# Reshaping a nanobody against a SirA family protein

The target is a SirA family protein from Ferroglobus.

Target sequence: MEADKILDLSGEVCPVTAIKTRAEFNKLREGETLKVVFTSKKSAESVAAEFRKNLVKAYVDGNKYVLILKR

Starting nanobody, numbered sequentially rather than by an antibody scheme: QVQLVESGGGLVQAGDSLRLSCAASGLLFFMYDLGWFRQAPGREREFVASIDYNGGKKYGTDSVKGRFAISRDNAKNTMYLQMNSLKPEDTAVYYCAAGVGLDPSGTADYWGQGTQVTVSS

This is the structural model for those sequences.
């Protein structure tokens, strides 16, 4: 799924994944989307739970976990 | 690729039970609300039951609520529908659905291909 902005967190773990996701999410304008890519399933799950209200999609792409968030 | 695959349908007699399964792949399953919908020939798709990501359940009618039970197993990426005391009016194609914010109106991100349930009198 295409998004307005992309944040690749491959190789990162909590809490860095949550900190960086919040920072990039807060930069979005209303209606903009952010694609966040993880290699850690636990990090993807934790971030998805935190951003549940803005979560559009959460899927697996090979060995990566992808969230689509919308401001 | 996200896939939802239903199984467990078939031909049964009134009063019998069936258990439907919906196996999911390609998504972070535990974050999704899940549901069962059904469609009989010539009718609109009908909400049967849903289970949200926290385990909260909804049923479409009082008749279904007393006879059907929805459940999920996040470790197996699978949702179930236990159907007891089946009646001929339960005959339909049953579809599983998944979405963030799934509701009884039938808005969902993903749909399965369906499994036929036929209940003879």
């Amino acid at each position: 799924m295409e998004a307005d902005k992309i944040l690749d967190l491959s190789g990162e773990v909590c809490p860095v994944t949550a900190i960086k996701t919040r920072a990039e999410f807060n930069k979005l304008r209303e209606g903009e989307t952010l694609k966040v890519v993880f290699t850690s399933k636990k990090s993807a799950e934790s971030v998805a739970a935190e951003f549940r209200k803005n979560l559009v999609k959460a899927y697996v792409d090979g060995n990566k976990y992808v969230l689509i968030l919308k401001r | 690729q996200v896939q939802l695959v239903e199984s467990g349908g078939g031909l049964v007699q009134a009063g019998d039970s069936l258990r439907l399964s919906c196996a999911a792949s390609g998504l972070l399953f535990f974050m999704y609300d899940l549901g069962w919908f059904r469609q009989a020939p010539g009718r609109e798709r009908e909400f049967v039951a849903s289970i949200d990501y926290n385990g909260g359940k909804k049923y479409g009618t009082d008749s279904v609520k007393g006879r059907f039970a929805i459940s999920r197993d996040n470790a197996k990426n699978t949702m179930y529908l236990q159907m007891n005391s089946l009646k001929p009016e339960d005959t339909a194609v049953y579809y599983c659905a998944a979405g963030v914010g799934l509701d009884p109106s039938g808005t969902a991100d993903y749909w399965g291909q369906g499994t036929q349930v036929t209940v003879s009198s």

All structures and outcomes here are computed, and none comes from a measurement.

## CDR1 and the target's helical face

Trial 1: What do the replacements Leu28→Ile + Met31→Leu + Lys58→Arg do to the starting binder?

Prediction: It ranks far worse. Originally, binder Leu28 rests against target Ala58 and Tyr65, binder Met31 lies across target Ala48, Ala49, Arg52 and Leu55, and binder Lys58 has no lasting contact. The variant cannot be placed reliably, so contacts do not explain the cost of these conservative changes.

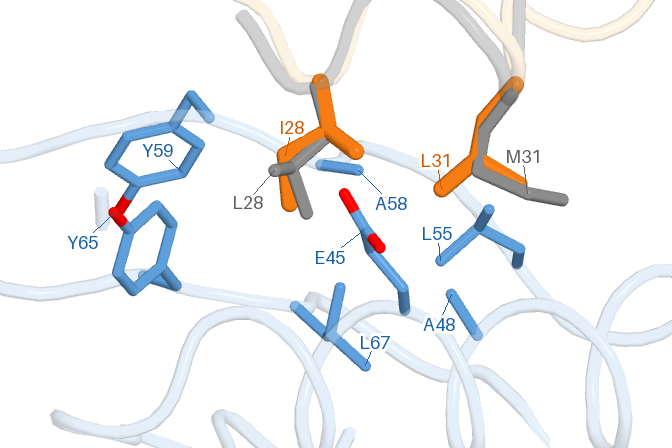
Leu28→Ile + Met31→Leu near target Glu45, Ala48, Ala58 and Tyr65, with old side chains gray, new ones orange and target residues blue. These views use one predicted model apiece and draw its polar contacts as dashes; the text counts only contacts that most of the models share.

Trial 2: How does the starting binder fare with Leu27→Phe + Met31→Trp + Tyr110→Gln?

Prediction: The calculation strongly disfavors this set. Binder Leu27 and Tyr110 only graze the target's strands, whereas binder Met31 sits against its helix. Tryptophan may be too bulky there, but no dependable binding mode emerges to show it.

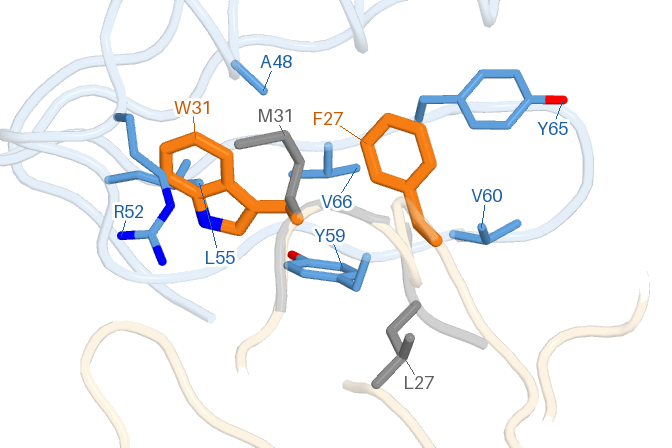
Leu27→Phe + Met31→Trp, overlaid on the earlier design's pose, near target Ala48, Arg52, Tyr59 and Val60.

Trial 3: What happens with binder Phe30→Ser alone?

Prediction: This replacement is expected to enhance affinity greatly. The phenyl ring leans on target Glu45, while serine forms a hydrogen bond with it, and a small hydroxyl is probably a better partner for a carboxylate. Nearby, binder Leu28 gains contact with target Ala44 and Glu45, and binder Met31 loses its packing against target Arg52 and Leu55. Ser30 is carried forward.

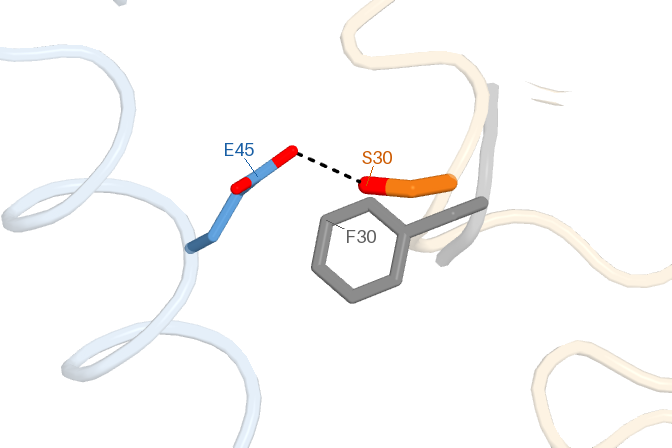
Phe30→Ser beside target Glu45.

## Between target Arg52 and the strand edge

Trial 4: With Ser30 in the binder, what follows from Tyr32→Ile + Asp33→Gln + Val100→Glu?

Prediction: The combination is predicted to destabilize the complex severely. Beforehand, binder Tyr32 hydrogen-bonds to the backbone of target Ala58, binder Asp33 forms a salt bridge with target Arg52, and binder Val100 touches target Leu55. The variant has no trustworthy placement. Lost polar contacts or a new charge beside leucine could be responsible.

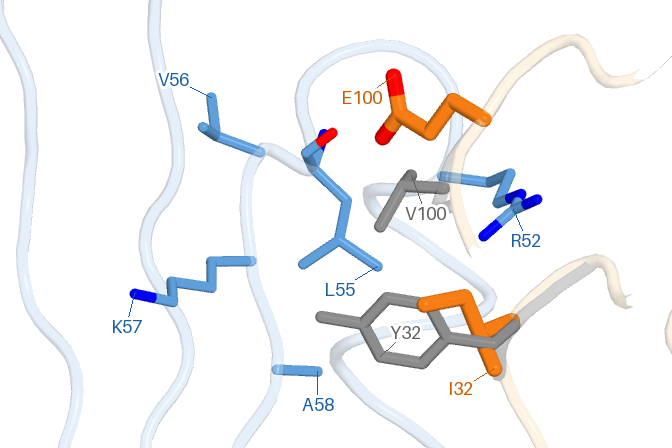
Tyr32→Ile + Val100→Glu, superimposed on the earlier design's pose, near target Arg52, Leu55 and Ala58.

Trial 5: How does the binder respond to Leu28→Asn + Asp33→Glu?

Prediction: It ranks far worse than the best design so far. Binder Leu28 nestles among target Lys41, Ala44, Glu45, Ala58 and Tyr65, where a polar amide may be a poor substitute. Glutamate keeps the charge facing target Arg52 but lengthens its reach. The new arrangement is uncertain, and the two effects cannot be separated.

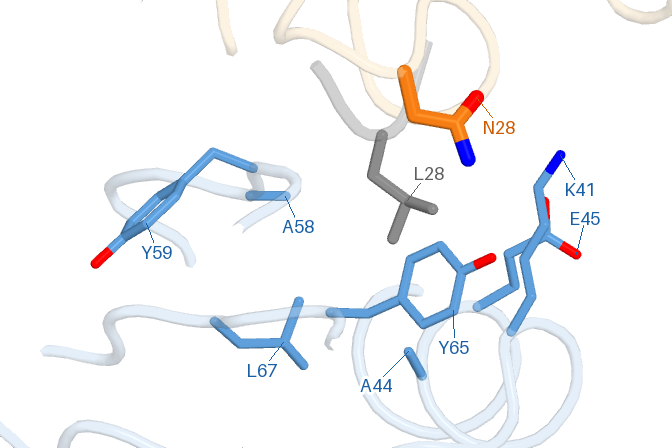
Leu28→Asn, laid onto the earlier design's pose, among target Lys41, Ala44, Glu45, Ala58 and Tyr65.

Trial 6: What is the effect of binder Gly26→Phe + Leu28→Met?

Prediction: The pair is predicted to weaken binding sharply. Binder Gly26 and Leu28 make main-chain hydrogen bonds with target Val60 and Ala58, respectively, as neighboring strands do. Losing glycine's flexibility or leucine's branched shape might disturb this pairing, though the variant yields no reliable structure of the complex.

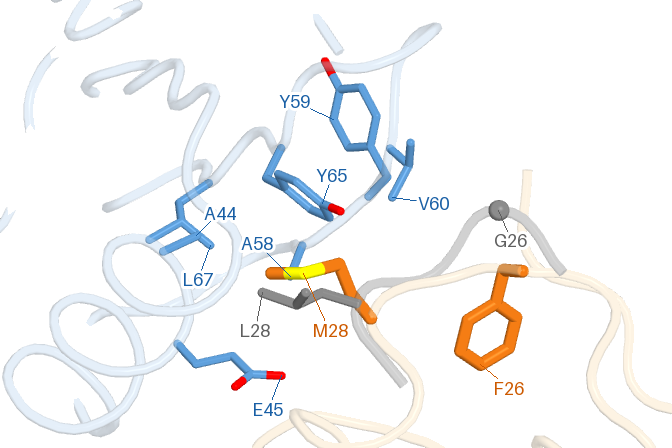
Gly26→Phe + Leu28→Met near target Ala58, Val60 and Tyr65.

Trial 7: Where does the binder rank with Gly26→Lys + Met31→Leu + Tyr110→His?

Prediction: It ranks worse. Binder Lys26 preserves the main-chain bond to target Val60. Binder Leu31 still touches target Ala48, exchanges Ala49 for Ala58, and bonds through its backbone to target Arg52. Binder His110 makes no lasting contact. Meanwhile binder Leu28 loses touch with target Ala44 and Glu45, but the contacts single out no replacement as the cause.

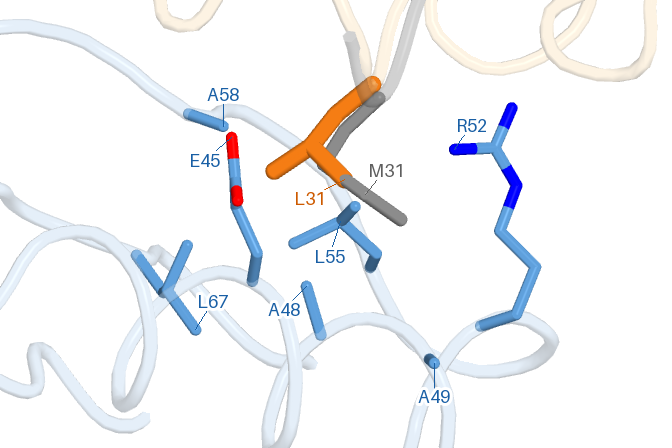
Met31→Leu among target Ala48, Ala49, Arg52 and Ala58.

## The strand edge and the end of the helix

Trial 8: What comes of Leu28→Ile + Gly101→Arg in the binder?

Prediction: This pair is favored by the calculation. Binder Gly101 has no stable partner, but arginine reaches from CDR3 to hydrogen-bond with the backbone of target Arg52, Lys53 and Leu55. Carbonyls exposed at a helix end suit a positively charged donor, which plausibly explains the gain, although neither replacement is tested alone.

Binder Ile28 keeps its main-chain bond and its contacts with target Ala58 and Tyr65, trading target Lys41, Ala44 and Glu45 for Tyr59. Both replacements join Ser30 in the best design so far.

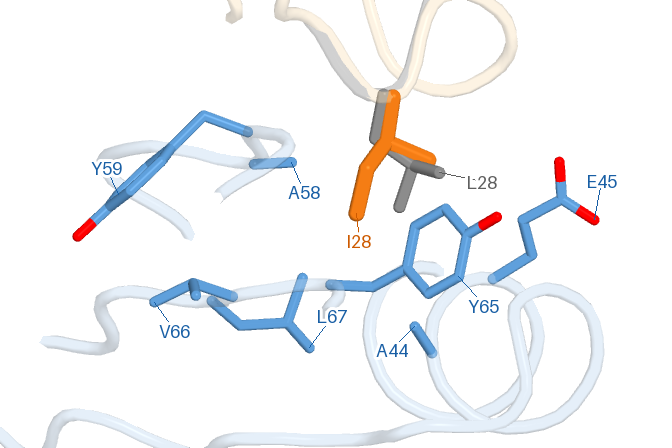
Leu28→Ile near target Ala58, Tyr59 and Tyr65.

Trial 9: How do binder Ile28→Val + Tyr53→Asp affect the complex?

Prediction: Together they are expected to reduce affinity. The shorter valine retains target Ala58 and Tyr59 but no longer reaches Tyr65. Binder Asp53 replaces aromatic packing against target Arg52 with a salt bridge, while binder Arg101 ends up near that same positive residue. The new ion pair apparently does not offset the lost packing and possible repulsion.

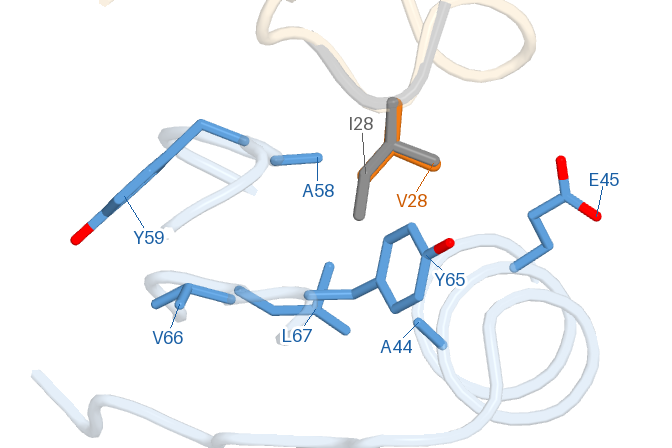
Ile28→Val near target Ala58, Tyr59 and Tyr65.

Trial 10: What if the binder takes Gly26→Asn + Tyr32→Glu + Tyr53→Phe?

Prediction: The complex is predicted to be greatly destabilized. Binder Glu32 only brushes target Ala58, giving up tyrosine's packing and hydrogen bond, and binder Ile28 loses its main-chain bond to the same residue. Binder Asn26 and Phe53 maintain their predecessors' contacts, so the likeliest cause is the loosened hold on target Ala58.

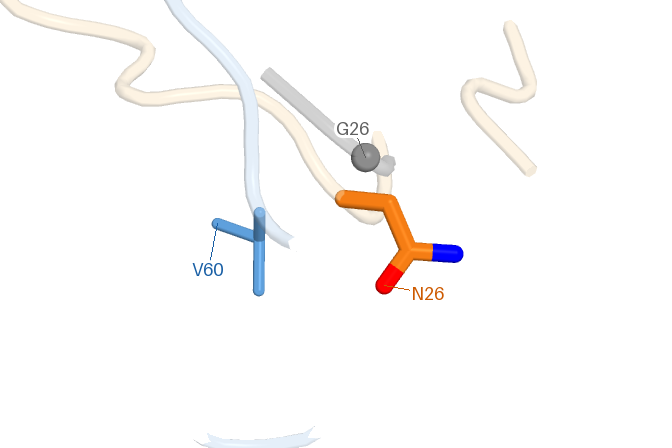
Gly26→Asn beside target Val60.

Trial 11: How does a binder with Gly26→Phe + Asp33→Trp + Arg101→Tyr compare?

Prediction: This variant ranks far worse. Binder Phe26 still pairs with the backbone of target Val60, but neither Trp33 nor Tyr101 finds a steady partner. The salt bridge to target Arg52 and the hydrogen bonds at the helix end vanish together, suggesting that aromatic rings serve this polar site poorly.

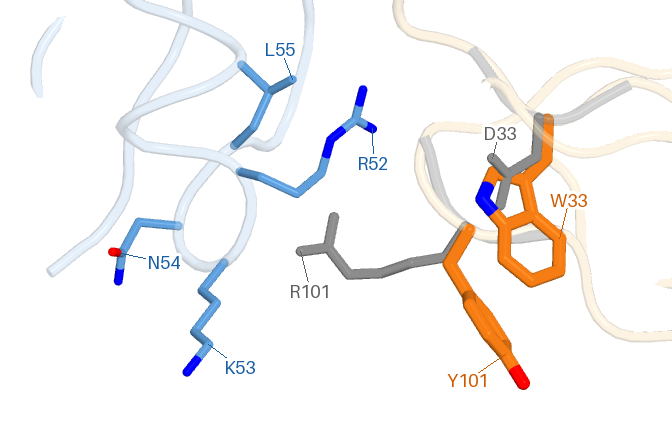
Asp33→Trp + Arg101→Tyr near target Arg52, Lys53, Asn54 and Leu55.

Trial 12: What does binder Val100→Tyr do by itself?

Prediction: It is predicted to weaken binding greatly. Valine fits against target Leu55 while its backbone bonds to target Arg52. With tyrosine, the nanobody has no convincing position on the target, perhaps because the large ring does not fit this space.

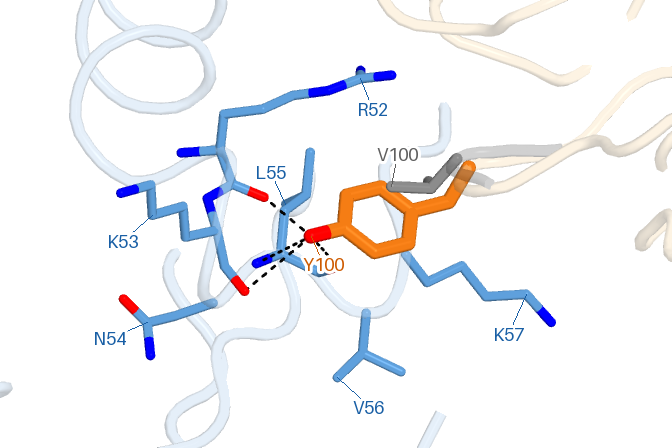
Val100→Tyr near target Arg52, Leu55, Val56 and Lys57.

## CDR1 and the flank of CDR3

Trial 13: What results from binder Met31→Leu + Asp33→Asn + Tyr110→Arg?

Prediction: The set is predicted to strengthen binding. Like the methionine before it, binder Leu31 contacts target Ala48 and Ala58 and bonds through its backbone to target Arg52. Binder Asn33 gives up the salt bridge, and binder Arg110 has no lasting contact.

The contacts do not explain the gain, but the salt bridge appears dispensable here. Leu31 also occurs in the disfavored trials 1 and 7, a reminder that a combination's result need not apply to each member. All three replacements are carried forward.

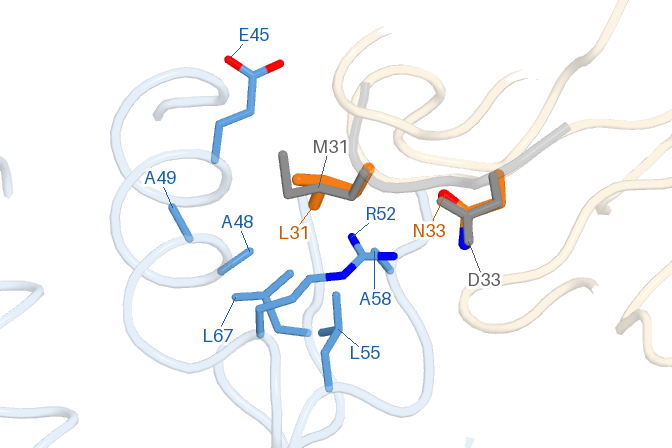
Met31→Leu + Asp33→Asn near target Ala48, Arg52 and Ala58.

Trial 14: How does the binder fare with Leu27→Phe + Ser30→Asn + Tyr32→Arg?

Prediction: It is heavily disfavored by the calculation. The replacements alter the side chains that hydrogen-bond to target Glu45 and Ala58, along with the lightly engaged binder Leu27. Disruption of those bonds is a reasonable guess, but the modelled complex is too uncertain to confirm it.

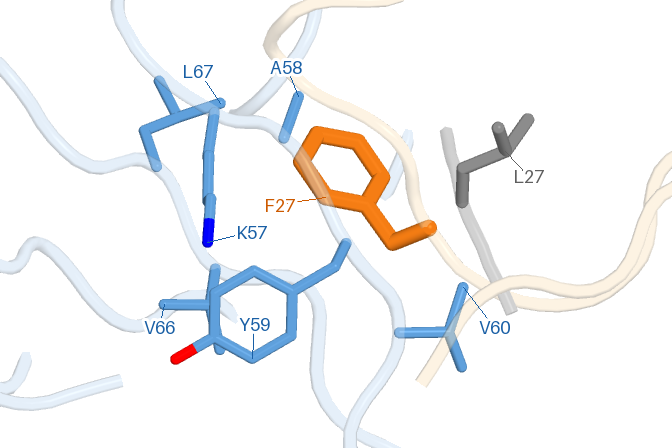
Leu27→Phe, overlaid on the earlier design's pose, near target Ala58, Tyr59 and Val60.

Trial 15: What changes with binder Ile28→Phe + Asp109→Val?

Prediction: Affinity is expected to fall. Binder Phe28 keeps isoleucine's contacts and adds target Lys41, Ala44, Glu45 and Leu67, while binder position 109 loses its faint touch on target Val56. The ring may crowd its site, or valine may unsettle CDR3. Either way, broader contact does not guarantee a better rank.

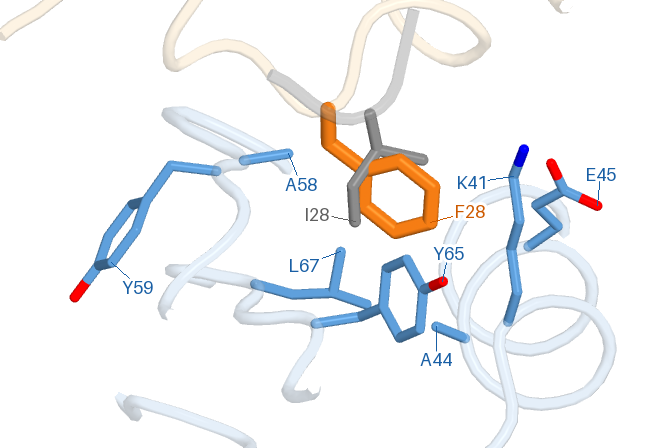
Ile28→Phe among target Lys41, Glu45, Ala58, Tyr65 and Leu67.

Trial 16: What is the effect of binder Thr107→Asn?

Prediction: The design ranks about the same. Neither side chain steadily engages the target, which fits the lack of change, and the replacement is not kept.

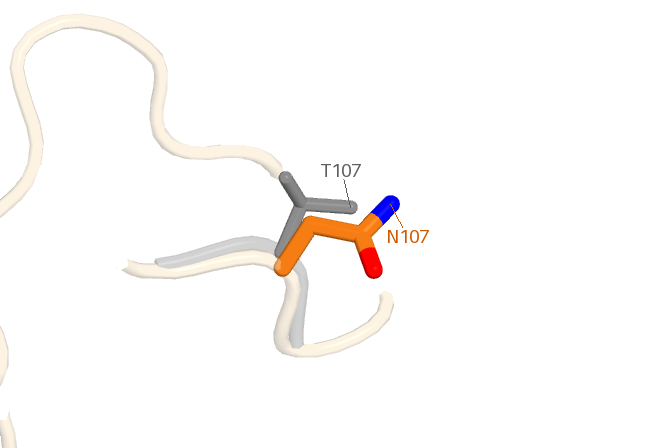
Thr107→Asn, with no target residue near enough to be drawn.

## The interface as a whole

The best design overall comes from trial 13 and ranks far better than the start, with a confidently predicted interface. It carries Leu28→Ile + Phe30→Ser + Met31→Leu + Asp33→Asn + Gly101→Arg + Tyr110→Arg.

Final sequence: QVQLVESGGGLVQAGDSLRLSCAASGLIFSLYNLGWFRQAPGREREFVASIDYNGGKKYGTDSVKGRFAISRDNAKNTMYLQMNSLKPEDTAVYYCAAGVRLDPSGTADRWGQGTQVTVSS

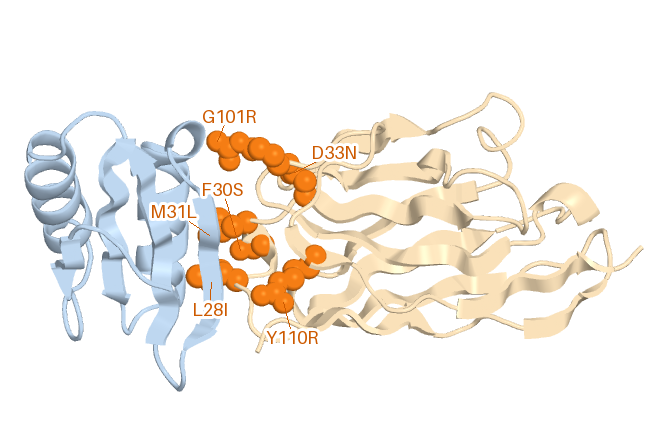
The final complex, with the target pale blue, the binder pale orange and side chains that differ from the start as orange spheres.

What does this target want from a binder?

Along the strand, the predictions favor main-chain pairing of binder positions 26 and 28 with target Val60 and Ala58. The preferred design has glycine at 26, a medium-sized branched hydrophobe at 28, and Tyr32 bonding to the target backbone.

Along the helix, they favor a small hydroxyl at binder position 30 for target Glu45, the only gain traced to a single replacement. Leucine or methionine at binder position 31 covers target Ala48, and binder Tyr53 lies against target Arg52. At the helix end, they favor compact binder Val100 beside target Leu55, with binder Arg101 donating hydrogen bonds to the target backbone.

In the binder, the calculations argue most directly against Phe30 and Tyr100. Combinations that replace Gly26 or Tyr32, or put Asn, Met, Val or Phe at 28, are also disfavored, though individual blame is uncertain. A salt bridge to target Arg52 appears less valuable than close fit and well-placed hydrogen bonds.